# Fitting a nanobody to the helical surface of ZapA

The surface our nanobody covers is mostly helical, with a patch of leucine and methionine side chains bordered by polar and charged ones. It belongs to the cell division protein ZapA from an Acidobacteriota bacterium. Every structure and binding outcome here is computed rather than measured.

Target sequence: MTKTRDADIVTVEVFGGQYPVRSNLNAAYVKRIAEYVDRKMHAAADQMRGGDTVRIAVLTALNIADEHFRLLDARASGSDARRLTLELEELIDSALDSPPPSAPKPPKPAQPA

Starting binder: QVQLQESGGGLVQPGGSLRLSCSASGSISNFRSMGWYRQALGKQRELVANITNLGNTKYIDSVKGRFTISRDNAKNMVYLQMNSLKPEDTAVYFCNADPGITLADDPPGDYWGQGTQVTVSS

The predicted pose of the binder on its target:
């Protein structure tokens, strides 16, 4: 029953904050996740005319979810076997805890400026 | 503010080739997608090709098999290779970048280049 809980803790840096997180995932992989989220938060902040960190984080989550659904849609059109990949489901559960998606149509071309 | 600049347009004979380039002043990996639109004289601007930040491409039917969109994230460039050009491809070609989901309070819309003329005539 009782493994050392401190051995499962990795401290990651995201958007200037530090977060000790616990998981059974590889530490280098957890840091790679954090680096990706950090890049997306900076991109979201650059697109905003201001806003607090909560708004930046929510916008980041929306854009990551958009990428996730685009990947799922691509796999559904390719093969059922790819749709059933257990590592992808595990990653979603452990990293984002995202709800099941509503699968919208691919985006249309942007209207003219 | 992101700036897009096209190059590579010009006059070419039917059956010829051109490669359009679009340089961005910021990292193109931050956009949801980039693409090329064209506008022929007296017509509405239409999508030609699009490439997403995940690498998926889309083309209108009239250019499939002749045009290829590609991206180089390290150079912040998007390209349109245009082969087997036809007179009906004559248009001003615009580079476009879609920032993805943004707040409704921010200025809406995509980023656009100024356009580059492509003329296909004998």
């Amino acid at each position: 029953m009782t493994k050392t809980r401190d051995a499962d803790i990795v401290t990651v840096e995201v958007f200037g904050g530090q977060y000790p997180v616990r998981s059974n995932l590889n530490a280098a992989y957890v840091k790679r996740i954090a680096e990706y989220v950090d890049r997306k938060m900076h991109a979201a902040a650059d697109q905003m005319r201001g806003g607090d960190t909560v708004r930046i984080a929510v916008l980041t989550a929306l854009n990551i979810a958009d990428e996730h659904f685009r990947l799922l849609d691509a796999r559904a059109s390719g093969s059922d076997a790819r749709r059933l990949t257990l590592e992808l489901e595990e990653l979603i559960d452990s990293a984002l805890d995202s709800p099941p998606p509503s699968a919208p149509k691919p985006p249309k071309p942007a209207q003219p400026a | 503010q992101v700036q897009l600049q096209e190059s590579g347009g010009g006059l070419v004979q039917p059956g010829g080739s051109l490669r359009l380039s679009c340089s961005a002043s910021g990292s193109i990996s931050n956009f949801r997608s980039m693409g090329w639109y064209r506008q022929a004289l007296g017509k509405q601007r239409e999508l030609v090709a699009n490439i997403t930040n995940l690498g998926n491409t889309k083309y209108i039917d009239s250019v499939k098999g002749r045009f290829t969109i590609s991206r180089d994230n390290a150079k912040n460039m998007v390209y349109l290779q245009m082969n087997s050009l036809k007179p009906e491809d004559t248009a001003v070609y615009f580079c476009n970048a879609d920032p993805g989901i943004t707040l409704a309070d921010d200025p809406p819309g995509d980023y656009w280049g100024q356009g580059t003329q492509v003329t296909v005539s004998s």

Residues are numbered sequentially along each chain, without an antibody numbering scheme. Mutations are always in the binder, and each mutant is built on and compared with the baseline, the best design so far.

## Mutant 1

Q: Is Phe31Asn/Arg32Glu likely to reinforce the interaction with ZapA?

A: No, it is predicted to undermine it severely. In CDR1, Phe31 grazes target Gln47, while Arg32 forms a salt bridge with target Asp66 and lies against target Arg70. Glutamate could repel Asp66, but the mutant cannot be placed reliably, so that is an inference. The start remains our baseline.

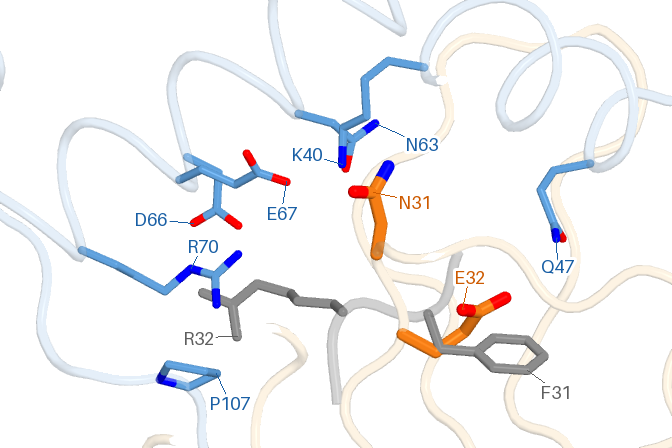
Arg32Glu and Phe31Asn laid onto the baseline pose near target Gln47, Asp66 and Arg70, with old side chains gray, new ones orange and target residues blue. In every panel, a dashed line is a polar contact in that particular model; a bond that most other predictions lack is treated as absent in the text.

## Mutant 2

Q: Is the Arg32Tyr/Leu103Phe version a better binder than the baseline?

A: No, it is predicted to be poorer. Tyr32 still meets target Arg70 but loses the salt bridge. In CDR3, Phe103 keeps leucine's contacts with target Met48 and Leu59 and adds Arg55, which also pairs with binder Asp105 as the pose shifts. These gains may not repay the lost bridge.

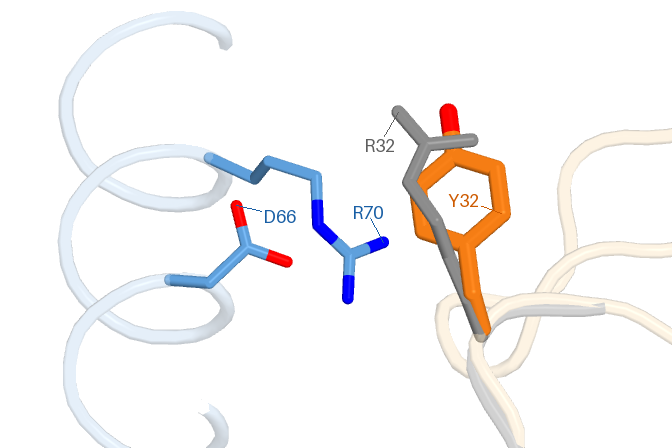
Arg32Tyr beside target Asp66 and Arg70, with the old binder laid onto the new pose.

## Mutant 3

Q: Is binding lower or higher after Asn53Ser/Pro99Val/Ile101Lys?

A: Predicted binding is far lower. In the baseline, Asn53 in CDR2 hydrogen-bonds to target Glu67 and Arg70, Pro99 skims target Gln47, and Ile101 rests on target Leu62 and Asn63. Putting a charge against leucine is plausibly costly, but no dependable pose emerges to check this.

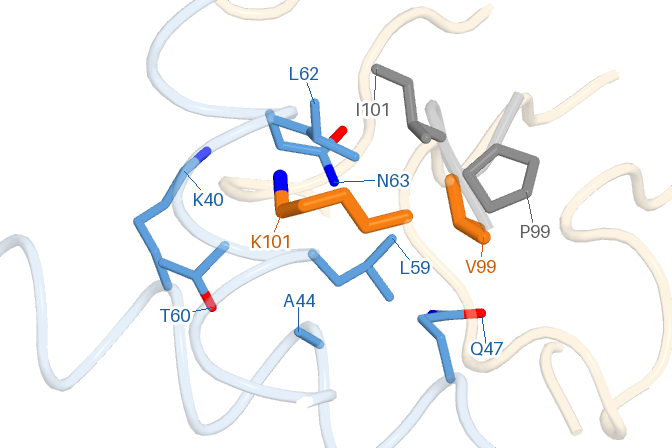
Ile101Lys and Pro99Val laid onto the baseline pose near target Gln47, Leu62 and Asn63.

## Mutant 4

Q: Should we expect Thr52Lys/Ile101Val/Pro107Gly to strengthen the interaction?

A: No, it likely weakens it. Position 52 still only brushes target Arg70, and Val101 preserves isoleucine's contacts, including a backbone hydrogen bond to target Asn63. Gly107, however, gives up proline's contact with target Arg49, and binder Leu54 slips off target Arg70. Flexible glycine may loosen CDR3.

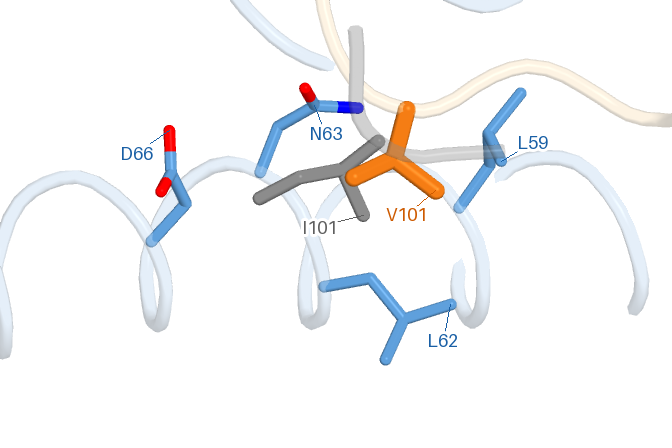
Ile101Val beside target Leu59, Leu62 and Asn63.

## Mutant 5

Q: Does Arg32Met/Pro107Arg make a better binder?

A: No, a much poorer one by prediction, with no trustworthy pose. Methionine cannot replace the salt bridge to target Asp66, and Arg107 brings positive charge where proline lay against target Arg49. Either could contribute.

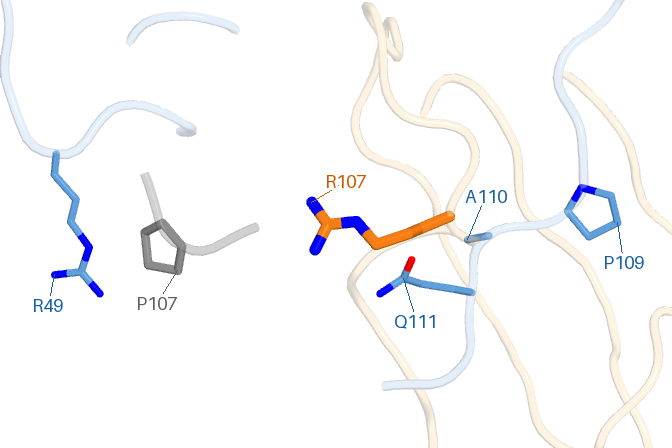
Pro107Arg laid onto the baseline pose near target Arg49.

## Mutant 6

Q: Does binding fall or rise with Pro99Leu/Asp106Asn/Asp110Phe?

A: Neither; it is computed to be essentially the same, so the baseline stays. Leu99 settles against target Gln47, and binder Leu103 and Asp105 reach target Arg55. But Asn106 loses aspartate's hydrogen bond to the target Arg49 backbone and most of its contact with Met48. Position 110 has no steady partner either way. Gains and losses may cancel.

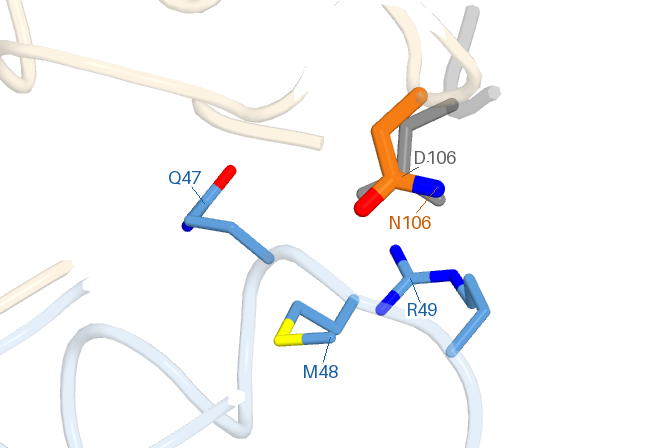
Asp106Asn beside target Gln47, Met48 and Arg49.

## Mutant 7

Q: Is the interaction likely to be reinforced by Thr52Phe/Ile101Pro?

A: No, likely undermined. Position 52 remains marginal against target Arg70. Proline has no backbone NH, which may explain why position 101 loses its hydrogen bond to target Asn63. As the pose shifts, binder Leu103 leaves target Met48 and Leu59, and binder Leu54 leaves target Arg70. New salt bridges to target Arg55 apparently cannot compensate.

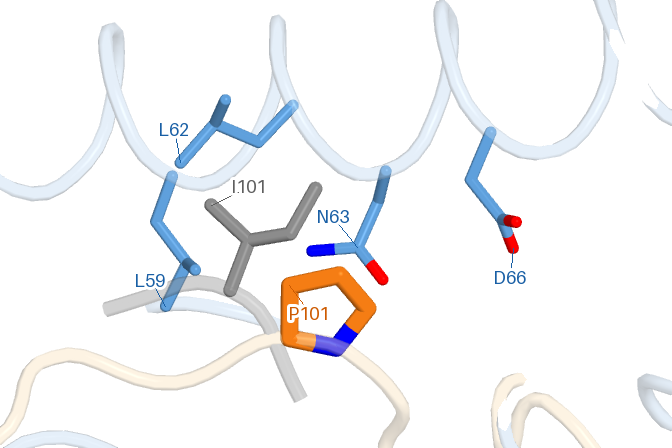
Ile101Pro beside target Leu59, Leu62 and Asn63.

## Mutant 8

Q: Would Asn96Leu/Gly100Leu bind better than the baseline?

A: No, it is predicted to bind far worse. Asn96 has no stable target contact, and Gly100 just reaches target Asn63. The loop may need glycine's small size or flexibility, but the mutant's placement is too uncertain to say.

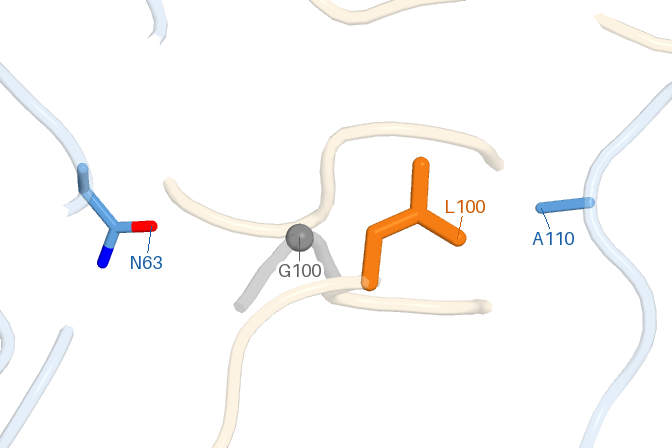
Gly100Leu with target Asn63 and Ala110.

## Mutant 9

Q: Is binding lower or higher with Asn53Ser/Asn56Gly/Thr102Pro?

A: Much lower in the prediction, which finds no convincing pose. Serine may be too short to keep Asn53's hydrogen bonds to target Glu67 and Arg70. Asn56 has no steady partner and Thr102 only grazes target Leu59, though glycine and proline could reshape their loops.

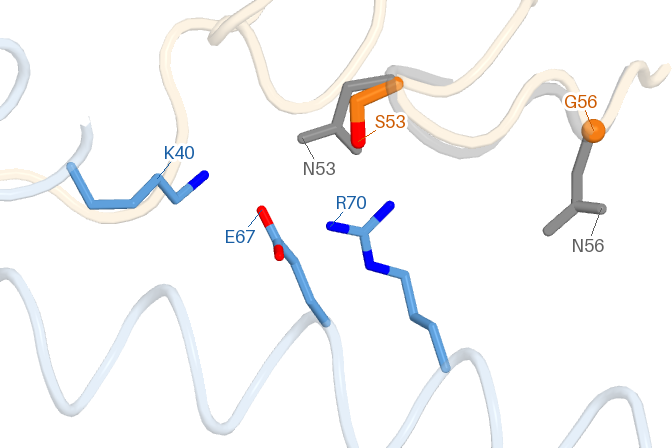
Asn53Ser and Asn56Gly laid onto the baseline pose near target Glu67 and Arg70.

## Mutant 10

Q: Is Arg32Ile/Pro99Ala/Asp110Tyr likely to strengthen the interaction?

A: No, it is expected to weaken it greatly. Pro99 and Asp110 make little or no target contact in the baseline, so losing Arg32's bridge to target Asp66 is a natural suspect. The mutant's own contacts are unresolved.

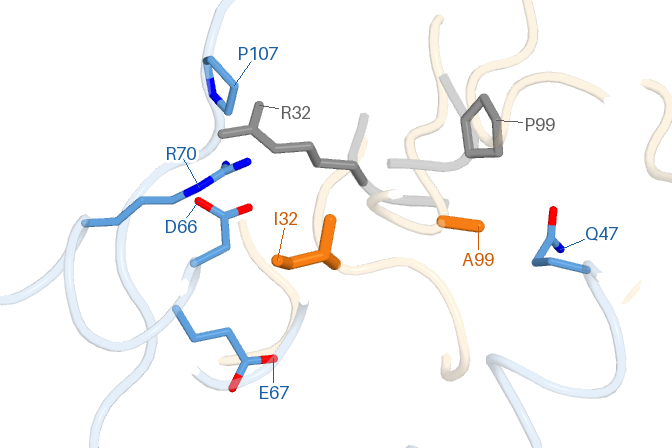
Arg32Ile and Pro99Ala with target Gln47, Asp66 and Arg70.

## Mutant 11

Q: Is the Leu54Phe/Gly100Ala/Leu103Ser version the better binder?

A: No, it is modelled as the poorer one. Phe54 adds target Glu67 to leucine's contacts with Arg70 and Leu71, and position 100 still skims target Asn63. Small, polar Ser103 loses target Met48 and nearly loses Leu59. That hydrophobic loss may outweigh the new contacts that binder Gln1 and Ser27 make in the shifted pose.

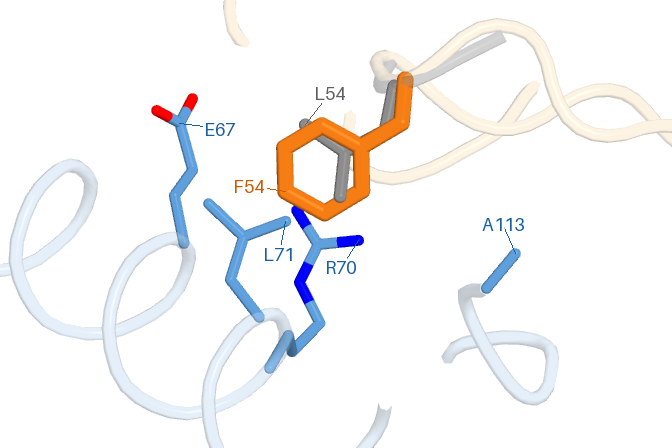
Leu54Phe beside target Glu67, Arg70 and Leu71, with the old binder laid onto the new pose.

## Mutant 12

Q: Which way does binding move after Ile101Asp/Thr102Ile?

A: Sharply down, according to the prediction, and no reliable pose remains. Aspartate puts a charge where isoleucine covered target Leu62, probably a poor exchange. We cannot separate this from replacing Thr102, which lightly touches target Leu59.

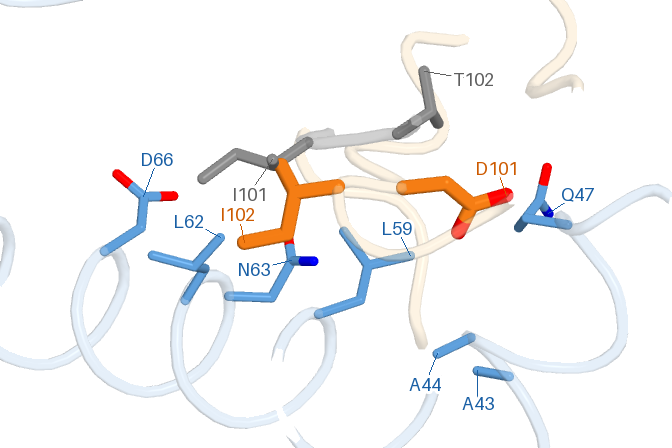
Ile101Asp and Thr102Ile laid onto the baseline pose near target Leu59, Leu62 and Asn63.

## Mutant 13

Q: Should Arg32Trp/Leu103Val/Asp110Pro reinforce the interaction?

A: No, it likely undermines it badly. Tryptophan cannot form the salt bridge with target Asp66, valine has less reach toward target Met48 and Leu59, and proline may constrain CDR3. Without a credible pose, these remain possibilities.

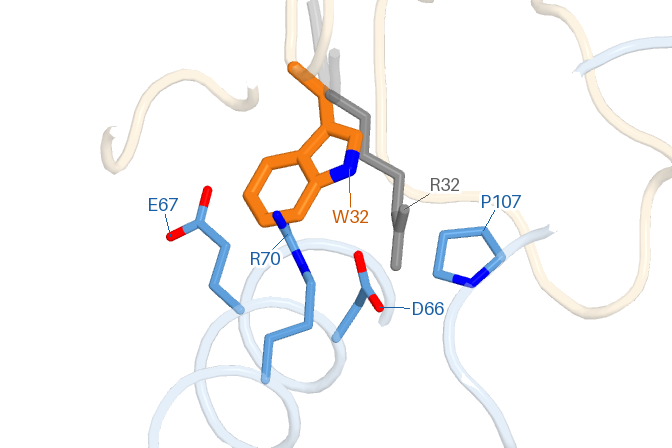
Arg32Trp laid onto the baseline pose near target Asp66, Glu67 and Arg70.

## Mutant 14

Q: Does Asn96Gln/Pro99Tyr give a better binder than the baseline?

A: Yes, it is predicted to bind better, and it becomes the baseline. Where proline only grazed target Gln47, Tyr99 lies across target Ala43, Ala44, Gln47, Leu59 and Asn63, hydrogen-bonding to the last. Position 96 still has no steady contact, so the ring is the likelier contributor, though it is not tested alone. The pose also shifts: binder Asp105 engages target Arg49 and Arg55, binder Tyr111 meets target Gln47, and binder Leu103 leaves target Met48.

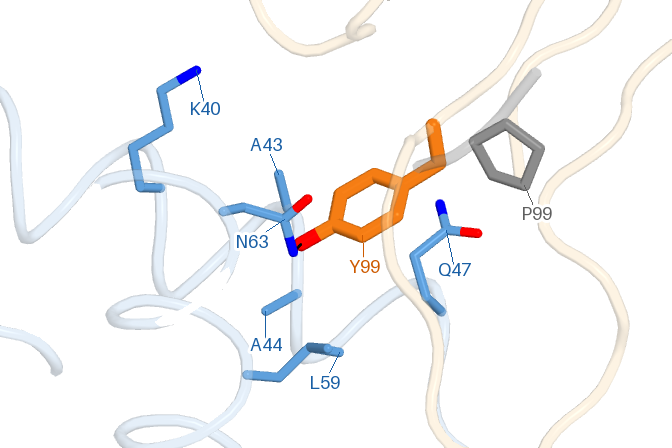
Pro99Tyr among target Ala43, Ala44, Gln47, Leu59 and Asn63.

## Mutant 15

Q: Is binding lower or higher after Tyr99Phe/Leu103Trp/Asp105Ser?

A: Predicted binding is higher, and all three mutations join the baseline. Phe99 keeps target Ala43, Ala44 and Gln47 but gives up Leu59 and Asn63. Trp103 adds target Met48 and Val58 to leucine's contacts with Arg55 and Leu59. Ser105 loses the hydrogen bond to target Arg49 and the salt bridge to Arg55. The broad indole's hydrophobic coverage may outweigh these losses, although no mutation is isolated.

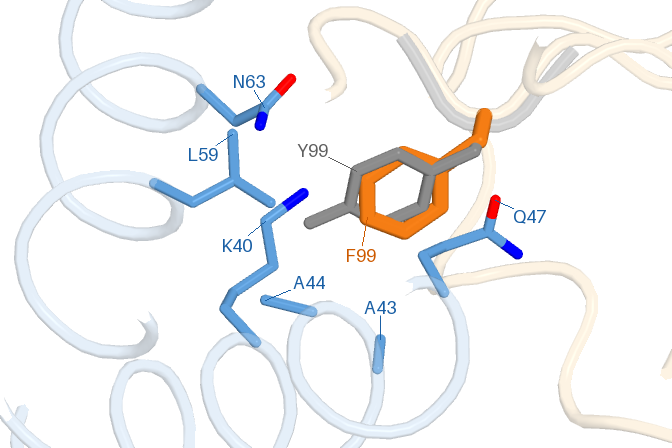
Tyr99Phe among target Ala43, Ala44, Gln47 and Asn63.

## Mutant 16

Q: Is Thr57Met/Gly100Phe likely to reinforce the interaction?

A: No, the prediction is far worse, so the baseline holds. Position 57 has no lasting contact before or after. Phe100 reaches target Lys40, Asn63 and Glu67, where glycine merely brushed Asn63. Added contacts do not explain the drop; perhaps the ring strains the loop or shields charged groups from water.

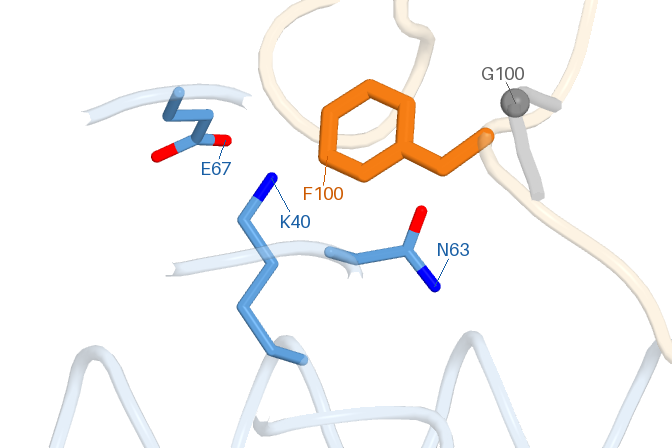
Gly100Phe beside target Lys40, Asn63 and Glu67.

## Mutant 17

Q: Is the Leu54Ala/Phe99Pro version a better binder than the baseline?

A: No, it is computed to be much poorer and is not kept. Ala54 loses target Arg70 and Leu71, while Pro99 trades the ring's packing for faint contact with target Gln47 and Asn63. Binder Ile101 also loses its packing against target Asn63, and binder Tyr111 its hydrogen bond to target Gln47. Shrinking both side chains probably removes support from two loops at once.

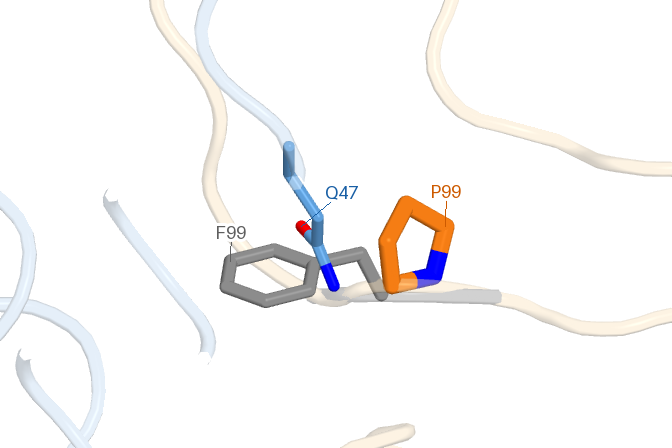
Phe99Pro beside target Gln47, with the old binder laid onto the new pose.

## What ZapA wants from a binder

The best design is mutant 15, predicted to bind far better than the start, with a confidently modelled interface. Relative to the start, it carries Asn96Gln/Pro99Phe/Leu103Trp/Asp105Ser.

Final binder: QVQLQESGGGLVQPGGSLRLSCSASGSISNFRSMGWYRQALGKQRELVANITNLGNTKYIDSVKGRFTISRDNAKNMVYLQMNSLKPEDTAVYFCQADFGITWASDPPGDYWGQGTQVTVSS

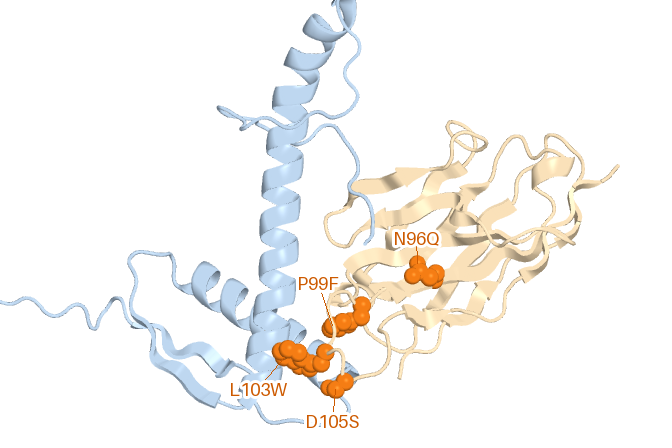
The final complex, with the target pale blue, the binder pale orange and side chains that differ from the start as orange spheres.

The predictions favor a hydrophobic CDR3 face: an aromatic ring at 99 over target Ala43, Ala44 and Gln47, isoleucine at 101 against target Leu59, Leu62 and Asn63, and tryptophan at 103 across target Met48, Arg55, Val58 and Leu59.

Around that face, they favor keeping binder Arg32 paired with target Asp66, binder Asn53 hydrogen-bonded to target Glu67 and Arg70, and binder Leu54 against target Arg70 and Leu71. Binder Asp106 and Pro107 hold the target's loop at Met48 and Arg49, and binder Tyr111 engages target Gln47. A salt bridge to target Arg55 appears dispensable.

The predictions disfavor mutants that replace Arg32, enlarge Gly100, put a charge or proline at 101, or shrink 54 or 103. Because every mutant combines mutations, each of these preferences is an inference.